Q: The target is the DUF4296 domain-containing protein from Ignavibacterium.

Target sequence: MIACKERPPITEDKFVQIYANLVSAPDSISVDSLMFADYKQKVFSNYGFSEKNYEQTVKFYNQTPEKWEEFFRKVIKYIESTNDSSKSEI

Starting minibinder: QSKHLVLKYKKKLLLILKNLKDALNEAEKVADDPEAAAKIQAQIRHNVELLKKYFEKLFSADDEDEESFSFSQ

Predicted structure:
């Protein structure tokens, strides 16, 4: 049997957080593609991954469409929990 | 000639995420009805495909890209 367990370079929890942070980027840095590119690099640096790690992870998820559905459920939940924290600050 | 591609794709992604959230919640409510569940699952798959498509566009967005600049006319 040549089937090996293959894990994506980015764990699902970290992949969820990266995705969420990128789609939730402040509007002020989203008006310019160069400002967003800088923000994107900072997000990846914070998690210790490269864009190549991201590309390999996306390829893994593309092989299993059902995983994408679970992934996006977690993205939504992460964004909601982050917003609740911001609202409770004051 | 808008150049705010990142903002455009980000806003689309957030809207599609809201639509996906609503569809996921509806799927829980109609779990006992197989036909309704199948329709909602198709909506979920559709929104997932849009999220993949527009995130790819967000990830590689370039305001100087000819696609956004010259092809409209």
């Amino acid at each position: 049997m040549i089937a090996c367990k293959e894990r994506p370079p980015i764990t699902e929890d970290k992949f969820v957080q990266i995705y969420a942070n990128l789609v939730s980027a402040p509007d002020s840095i989203s008006v310019d593609s160069l400002m967003f590119a800088d923000y994107k690099q900072k997000v990846f640096s914070n998690y210790g991954f490269s864009e190549k790690n991201y590309e390999q992870t996306v390829k893994f998820y593309n092989q299993t469409p059902e995983k994408w559905e679970e992934f996006f459920r977690k993205v939504i939940k992460y964004i909601e929990s982050t917003n609740d924290s911001s609202k409770s600050e004051i | 000639q808008s150049k705010h591609l990142v903002l455009k794709y980000k806003k689309k992604l957030l809207l599609i995420l809201k639509n996906l959230k609503d569809a996921l919640n509806e799927a829980e409510k109609v779990a006992d009805d197989p036909e309704a569940a199948a329709k909602i699952q198709a909506q979920i798959r559709h929104n997932v495909e849009l999220l993949k498509k527009y995130f790819e566009k967000l990830f590689s967005a370039d305001d100087e890209d000819e696609e956004s600049f010259s092809f409209s006319q």

A: Every structure and binding effect described here is a computational prediction, not a measurement.

Q: What do the binder mutations V6T and V48L do in the first trial?

A: Together they are predicted to diminish binding, so the starting design remains the incumbent, the best so far. On the binder's first helix, Val6 rests against target Ser30, Ser33 and Phe36, and the more polar threonine loses Ser33. On the second helix, Leu48 keeps target Phe72 but trades Trp68 for Glu69. Either change may weaken the nonpolar packing.

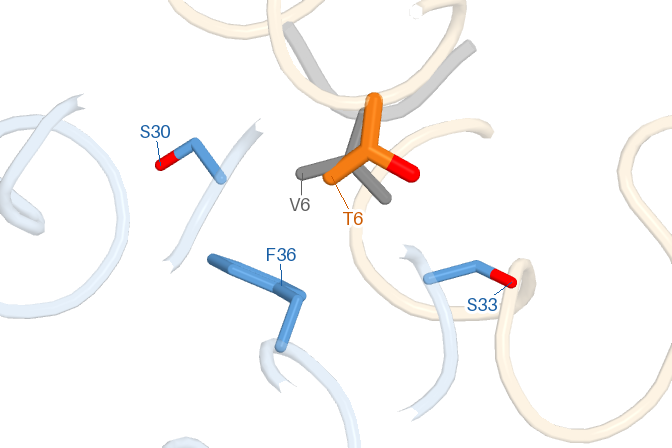
V6T beside target Ser30, Ser33 and Phe36, with the old side chain gray, the new one orange and target residues blue. Here and below, any dashes link polar atoms that lie close in one sampled model; the text follows the consensus of the predictions, so the two can differ.

Q: What about E28Q, F55Y and F59A?

A: This design underperforms badly in silico. Binder Phe59, on the second helix, lies against target Leu22, Lys40, Phe44, Glu51 and Tyr54, whereas alanine keeps only a backbone hydrogen bond to Lys40. Binder Tyr55 gains a hydrogen bond to target Tyr54 but loses Val23, and position 28 hardly participates before or after. The vacated hydrophobic space is a plausible cause.

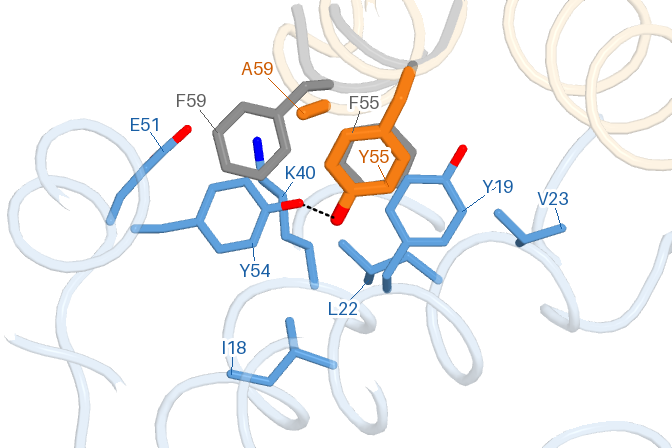
F55Y and F59A near target Tyr19, Leu22, Val23, Lys40 and Tyr54.

Q: And K10Y with L13D?

A: The pair is predicted to diminish binding sharply. Binder Lys10 forms a salt bridge with target Asp27 and a hydrogen bond to the Ala25 backbone. Tyrosine makes neither, merely resting on Val23 and Ser24. Binder Asp13 still meets target Val23, but puts a charge where leucine offered a matching nonpolar surface.

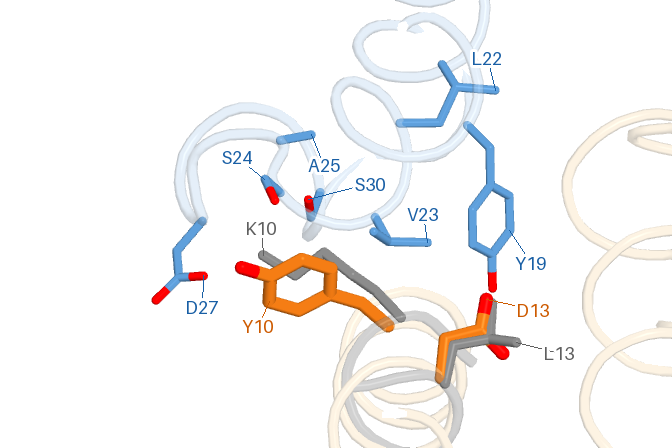
K10Y and L13D near target Val23, Ser24, Ala25 and Asp27.

Q: How do K10R, K18R and F59L fare?

A: They are predicted to boost binding, and all three carry forward in a new incumbent. Binder Arg10 keeps the links to target Asp27 and Ala25 and adds hydrogen bonds to Ser30 and the Val23 backbone, as its branched tip can serve several acceptors at once. Binder Arg18 only grazes the target's tail, while Leu59 covers less than phenylalanine but still meets target Lys40 and Tyr54. Arg10 is the likeliest contributor, though it is not tested alone.

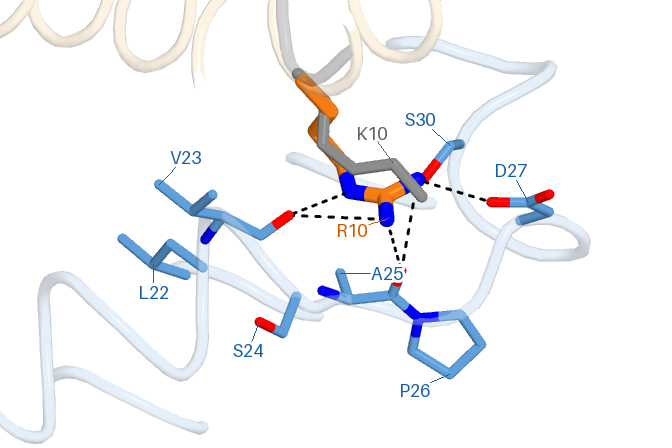
K10R beside target Val23, Ala25, Asp27 and Ser30.

Q: What happens with R10F and K21M?

A: Predicted binding is greatly diminished, and the binder has no reliable placement from which to read new contacts. In the incumbent, Arg10 holds its polar network and Lys21, farther along the first helix, pairs with target Glu80. Neither uncharged replacement can form a salt bridge, which may explain the result.

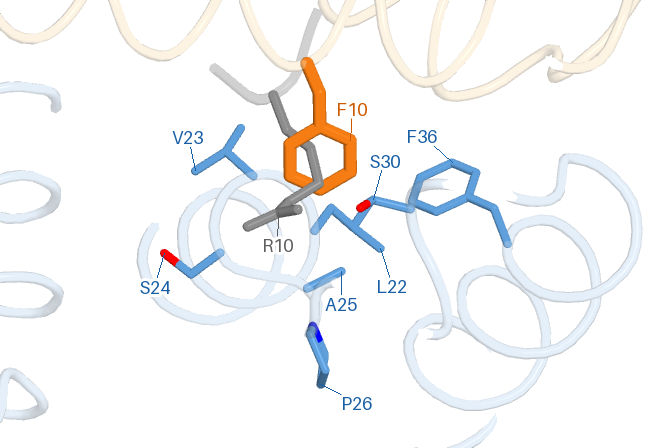
R10F with target Val23, Ala25, Pro26 and Ser30.

Q: What about E28D, V48I and L51A?

A: Predicted binding is essentially unchanged, and the incumbent stays. Binder Asp28 forms a salt bridge with target Arg73, which glutamate only brushed, and Ile48 adds Glu69 to its contacts with target Trp68 and Phe72. Binder Ala51 retains leucine's contact with target Phe72 and its backbone hydrogen bond to Tyr19. Each mutation may be harmless, or gains and losses may cancel.

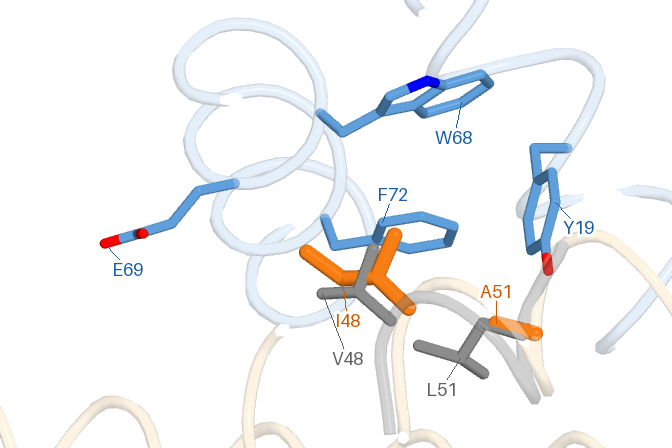
V48I and L51A beside target Tyr19, Trp68, Glu69 and Phe72.

Q: And L7Q, L17F and K21M?

A: The trio falls well short of the incumbent in silico. Binder Phe17 reaches beyond target Val75 to Tyr19, Phe72 and Ile76. However, binder Gln7 loses leucine's packing on target Asp27 and its backbone bond to Ser30, and Met21 keeps Ile76 without the Glu80 salt bridge. Those losses may outweigh the extra packing, or the ring may itself fit poorly.

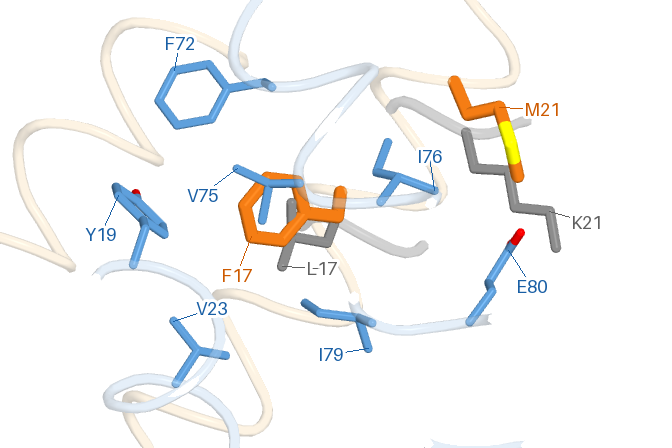
L17F and K21M near target Tyr19, Phe72, Val75, Ile76 and Glu80.

Q: What follows from V6Y, R10Q and V48E?

A: They are predicted to diminish binding substantially, and the binder shifts. Its Gln10 abandons the network around target Asp27 and hydrogen-bonds to Tyr19, while Tyr6 loses valine's contacts. Binder Glu48 leaves target Trp68 and Phe72 and sits against Glu69, an unpromising neighbour for another acid.

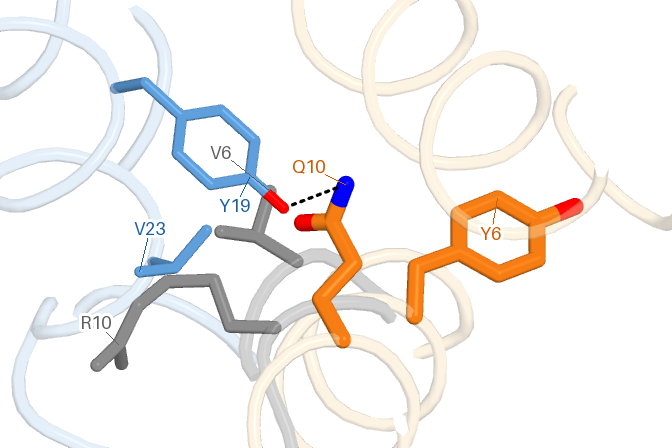
R10Q and V6Y with target Tyr19 and Val23, the old binder overlaid on the new pose.

Q: How about R10L, L17I and E28A?

A: This set underperforms heavily in silico, with the binder docked differently. Its Leu10 lands on target Phe72, Val75 and Ile76, Ile17 moves from Val75 to Trp68, Glu69 and Phe72, and Ala28 has no lasting contact. Arginine's polar bonds may help fix the binder's position, since a nonpolar side chain can settle on many patches.

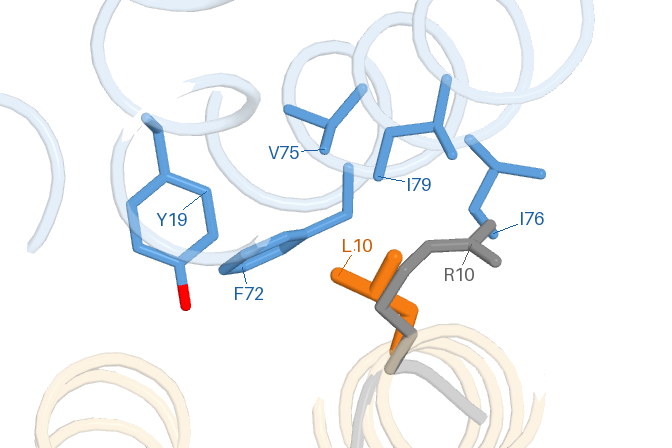
R10L near target Phe72, Val75 and Ile76, the old binder overlaid on the new pose.

Q: What do R18K and K21F do?

A: They are predicted to diminish binding. Binder Phe21 keeps target Ile76 but loses Ile90 and the Glu80 salt bridge. Position 18 reverts to its starting lysine and gives up only a glancing contact with the target's tail, so position 21 is the likelier cause.

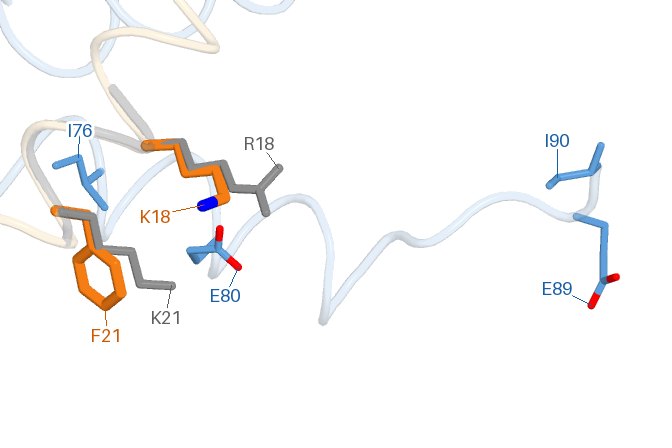
K21F and R18K near target Ile76, Glu80, Glu89 and Ile90.

Q: And H4G with D65E?

A: This design outperforms the incumbent in silico and replaces it, carrying both mutations forward. Both lie in binder loops. Gly4 only skims target Val31, where histidine packed, and position 65 has no stable contact either way. Elsewhere, binder Lys11 gains a salt bridge to target Glu89, which binder Leu14 now also touches. That may help, but the mutated residues' own contacts do not explain the gain.

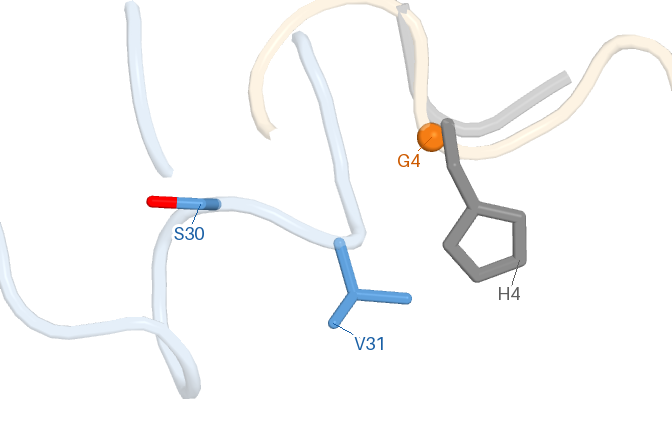
H4G beside target Ser30 and Val31.

Q: What comes of K21I, L24M and F55K?

A: A large drop in binding is predicted, along with a different docking arrangement. Binder Phe55 had nestled among target Tyr19, Leu22, Val23 and Tyr54, a largely nonpolar site ill suited to a charge, and Lys55 ends up by Ile79 and Asn83. Binder Ile21 leaves target Ile76 and Glu80 for Tyr19 and Trp68, while Met24 moves from Glu69 and Arg73 to Phe36. No single mutation can be blamed.

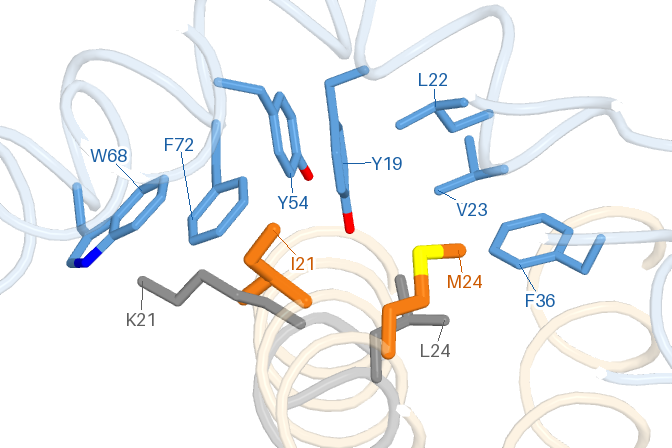
K21I and L24M with target Tyr19, Phe36 and Trp68, the old binder overlaid on the new pose.

Q: What about K52L and E56Y?

A: The pair underperforms in silico. On the binder's second helix, Lys52 hydrogen-bonds to target Asn62 while lying against Trp68; leucine adds Phe72 but loses that bond. Binder Glu56 hydrogen-bonds to target Tyr54, which the new tyrosine scarcely reaches. Added hydrophobic surface apparently does not replace these polar links.

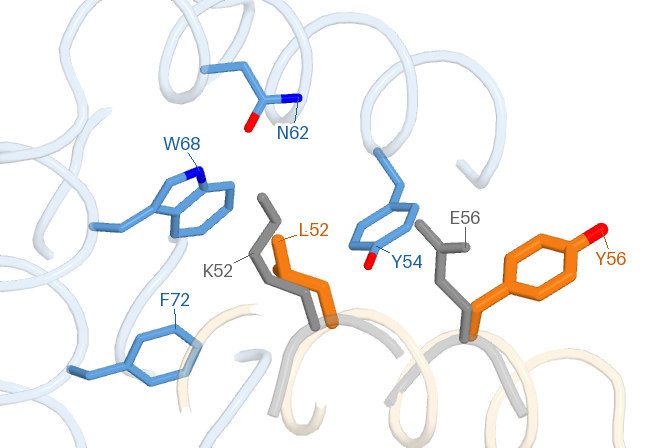
K52L and E56Y near target Tyr54, Asn62, Trp68 and Phe72.

Q: And K21E, K52E and D63V?

A: These are predicted to diminish binding severely. Binder Glu21 faces target Glu80, turning an attraction into a likely repulsion. Binder Glu52 hydrogen-bonds to target Trp68 instead of Asn62. Binder Val63 removes a like charge near target Asp32, but also aspartate's hydrogen bonds with Ser33.

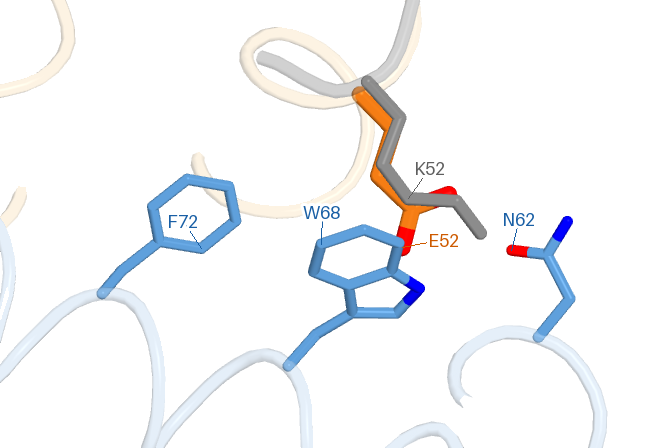
K52E beside target Asn62, Trp68 and Phe72.

Q: How do L24A and L51I fare?

A: They underperform by a wide margin in silico. Binder Ala24 keeps target Arg73 but loses Glu69. Binder Ile51 still meets target Phe72 and packs against Tyr19, without the backbone hydrogen bond that both leucine and alanine allowed, perhaps because its branching near the backbone crowds the site. Binder Lys11 and Leu14 also lose target Glu89.

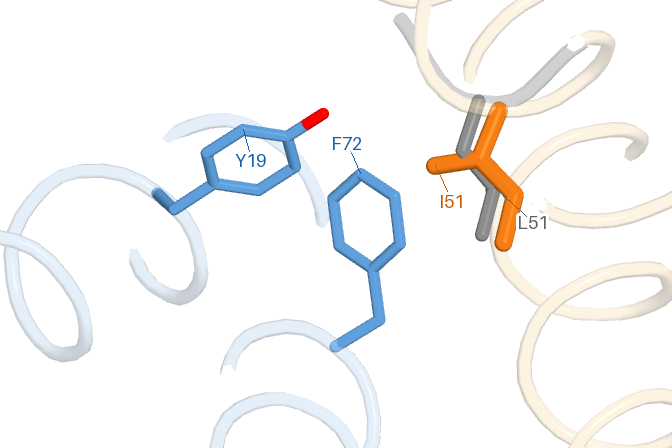
L51I beside target Tyr19 and Phe72.

Q: What about R18Y, K52D and D63Y?

A: Predicted binding diminishes steeply. Binder Tyr18 gives up arginine's packing on target Ile90, Asp52 trades Asn62 and Trp68 for a hydrogen bond to Tyr54, and Tyr63 loses the links to Ser33. The binder's contacts with target Glu89 also disappear, so the cost may be spread over several sites.

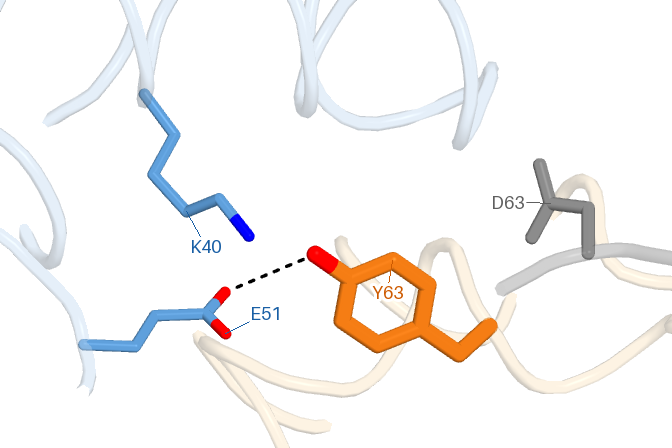
D63Y with target Lys40 and Glu51, the old binder overlaid on the new pose.

Q: Which design is best overall?

A: The one carrying H4G, K10R, K18R, F59L and D65E, which outperforms the start in silico and has a confidently modelled interface.

Final sequence: QSKGLVLKYRKKLLLILRNLKDALNEAEKVADDPEAAAKIQAQIRHNVELLKKYFEKLLSADDEEEESFSFSQ

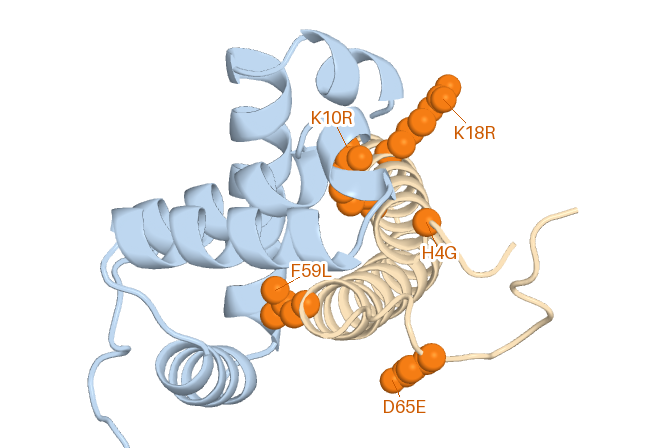
The final complex, with the target pale blue, the binder pale orange and side chains that differ from the start as orange spheres.

Q: What does this target want from a binder?

A: The predictions favor two helices with a nonpolar face held in place by polar anchors, though every trial combines mutations, so individual roles are inferred. Binder position 10 wants a positive hydrogen-bond donor, probably best supplied by arginine, for target Asp27 and the nearby backbone. Lysines suit position 21, opposite target Glu80, and position 52, by Asn62 and Trp68. Binder Lys11, Glu56 and Asp63 add links to target Asp27 and Glu89, Tyr54, and Ser33, respectively.

For packing, they favor binder Phe55 among target Tyr19, Leu22 and Val23, with a sizeable hydrophobic residue at 59. Binder Val6, Leu7, Leu13 and Leu14 cover the region around target Val23, Ser30 and Phe36. Binder Leu17, Leu20, Leu24, Val48 and Leu51 cover the target helix from Trp68 to Ile76.

They disfavor removing the positive charge at binder positions 10, 21 or 52, placing charges at 13, 48 or 55, and shrinking 24 or 59 to alanine.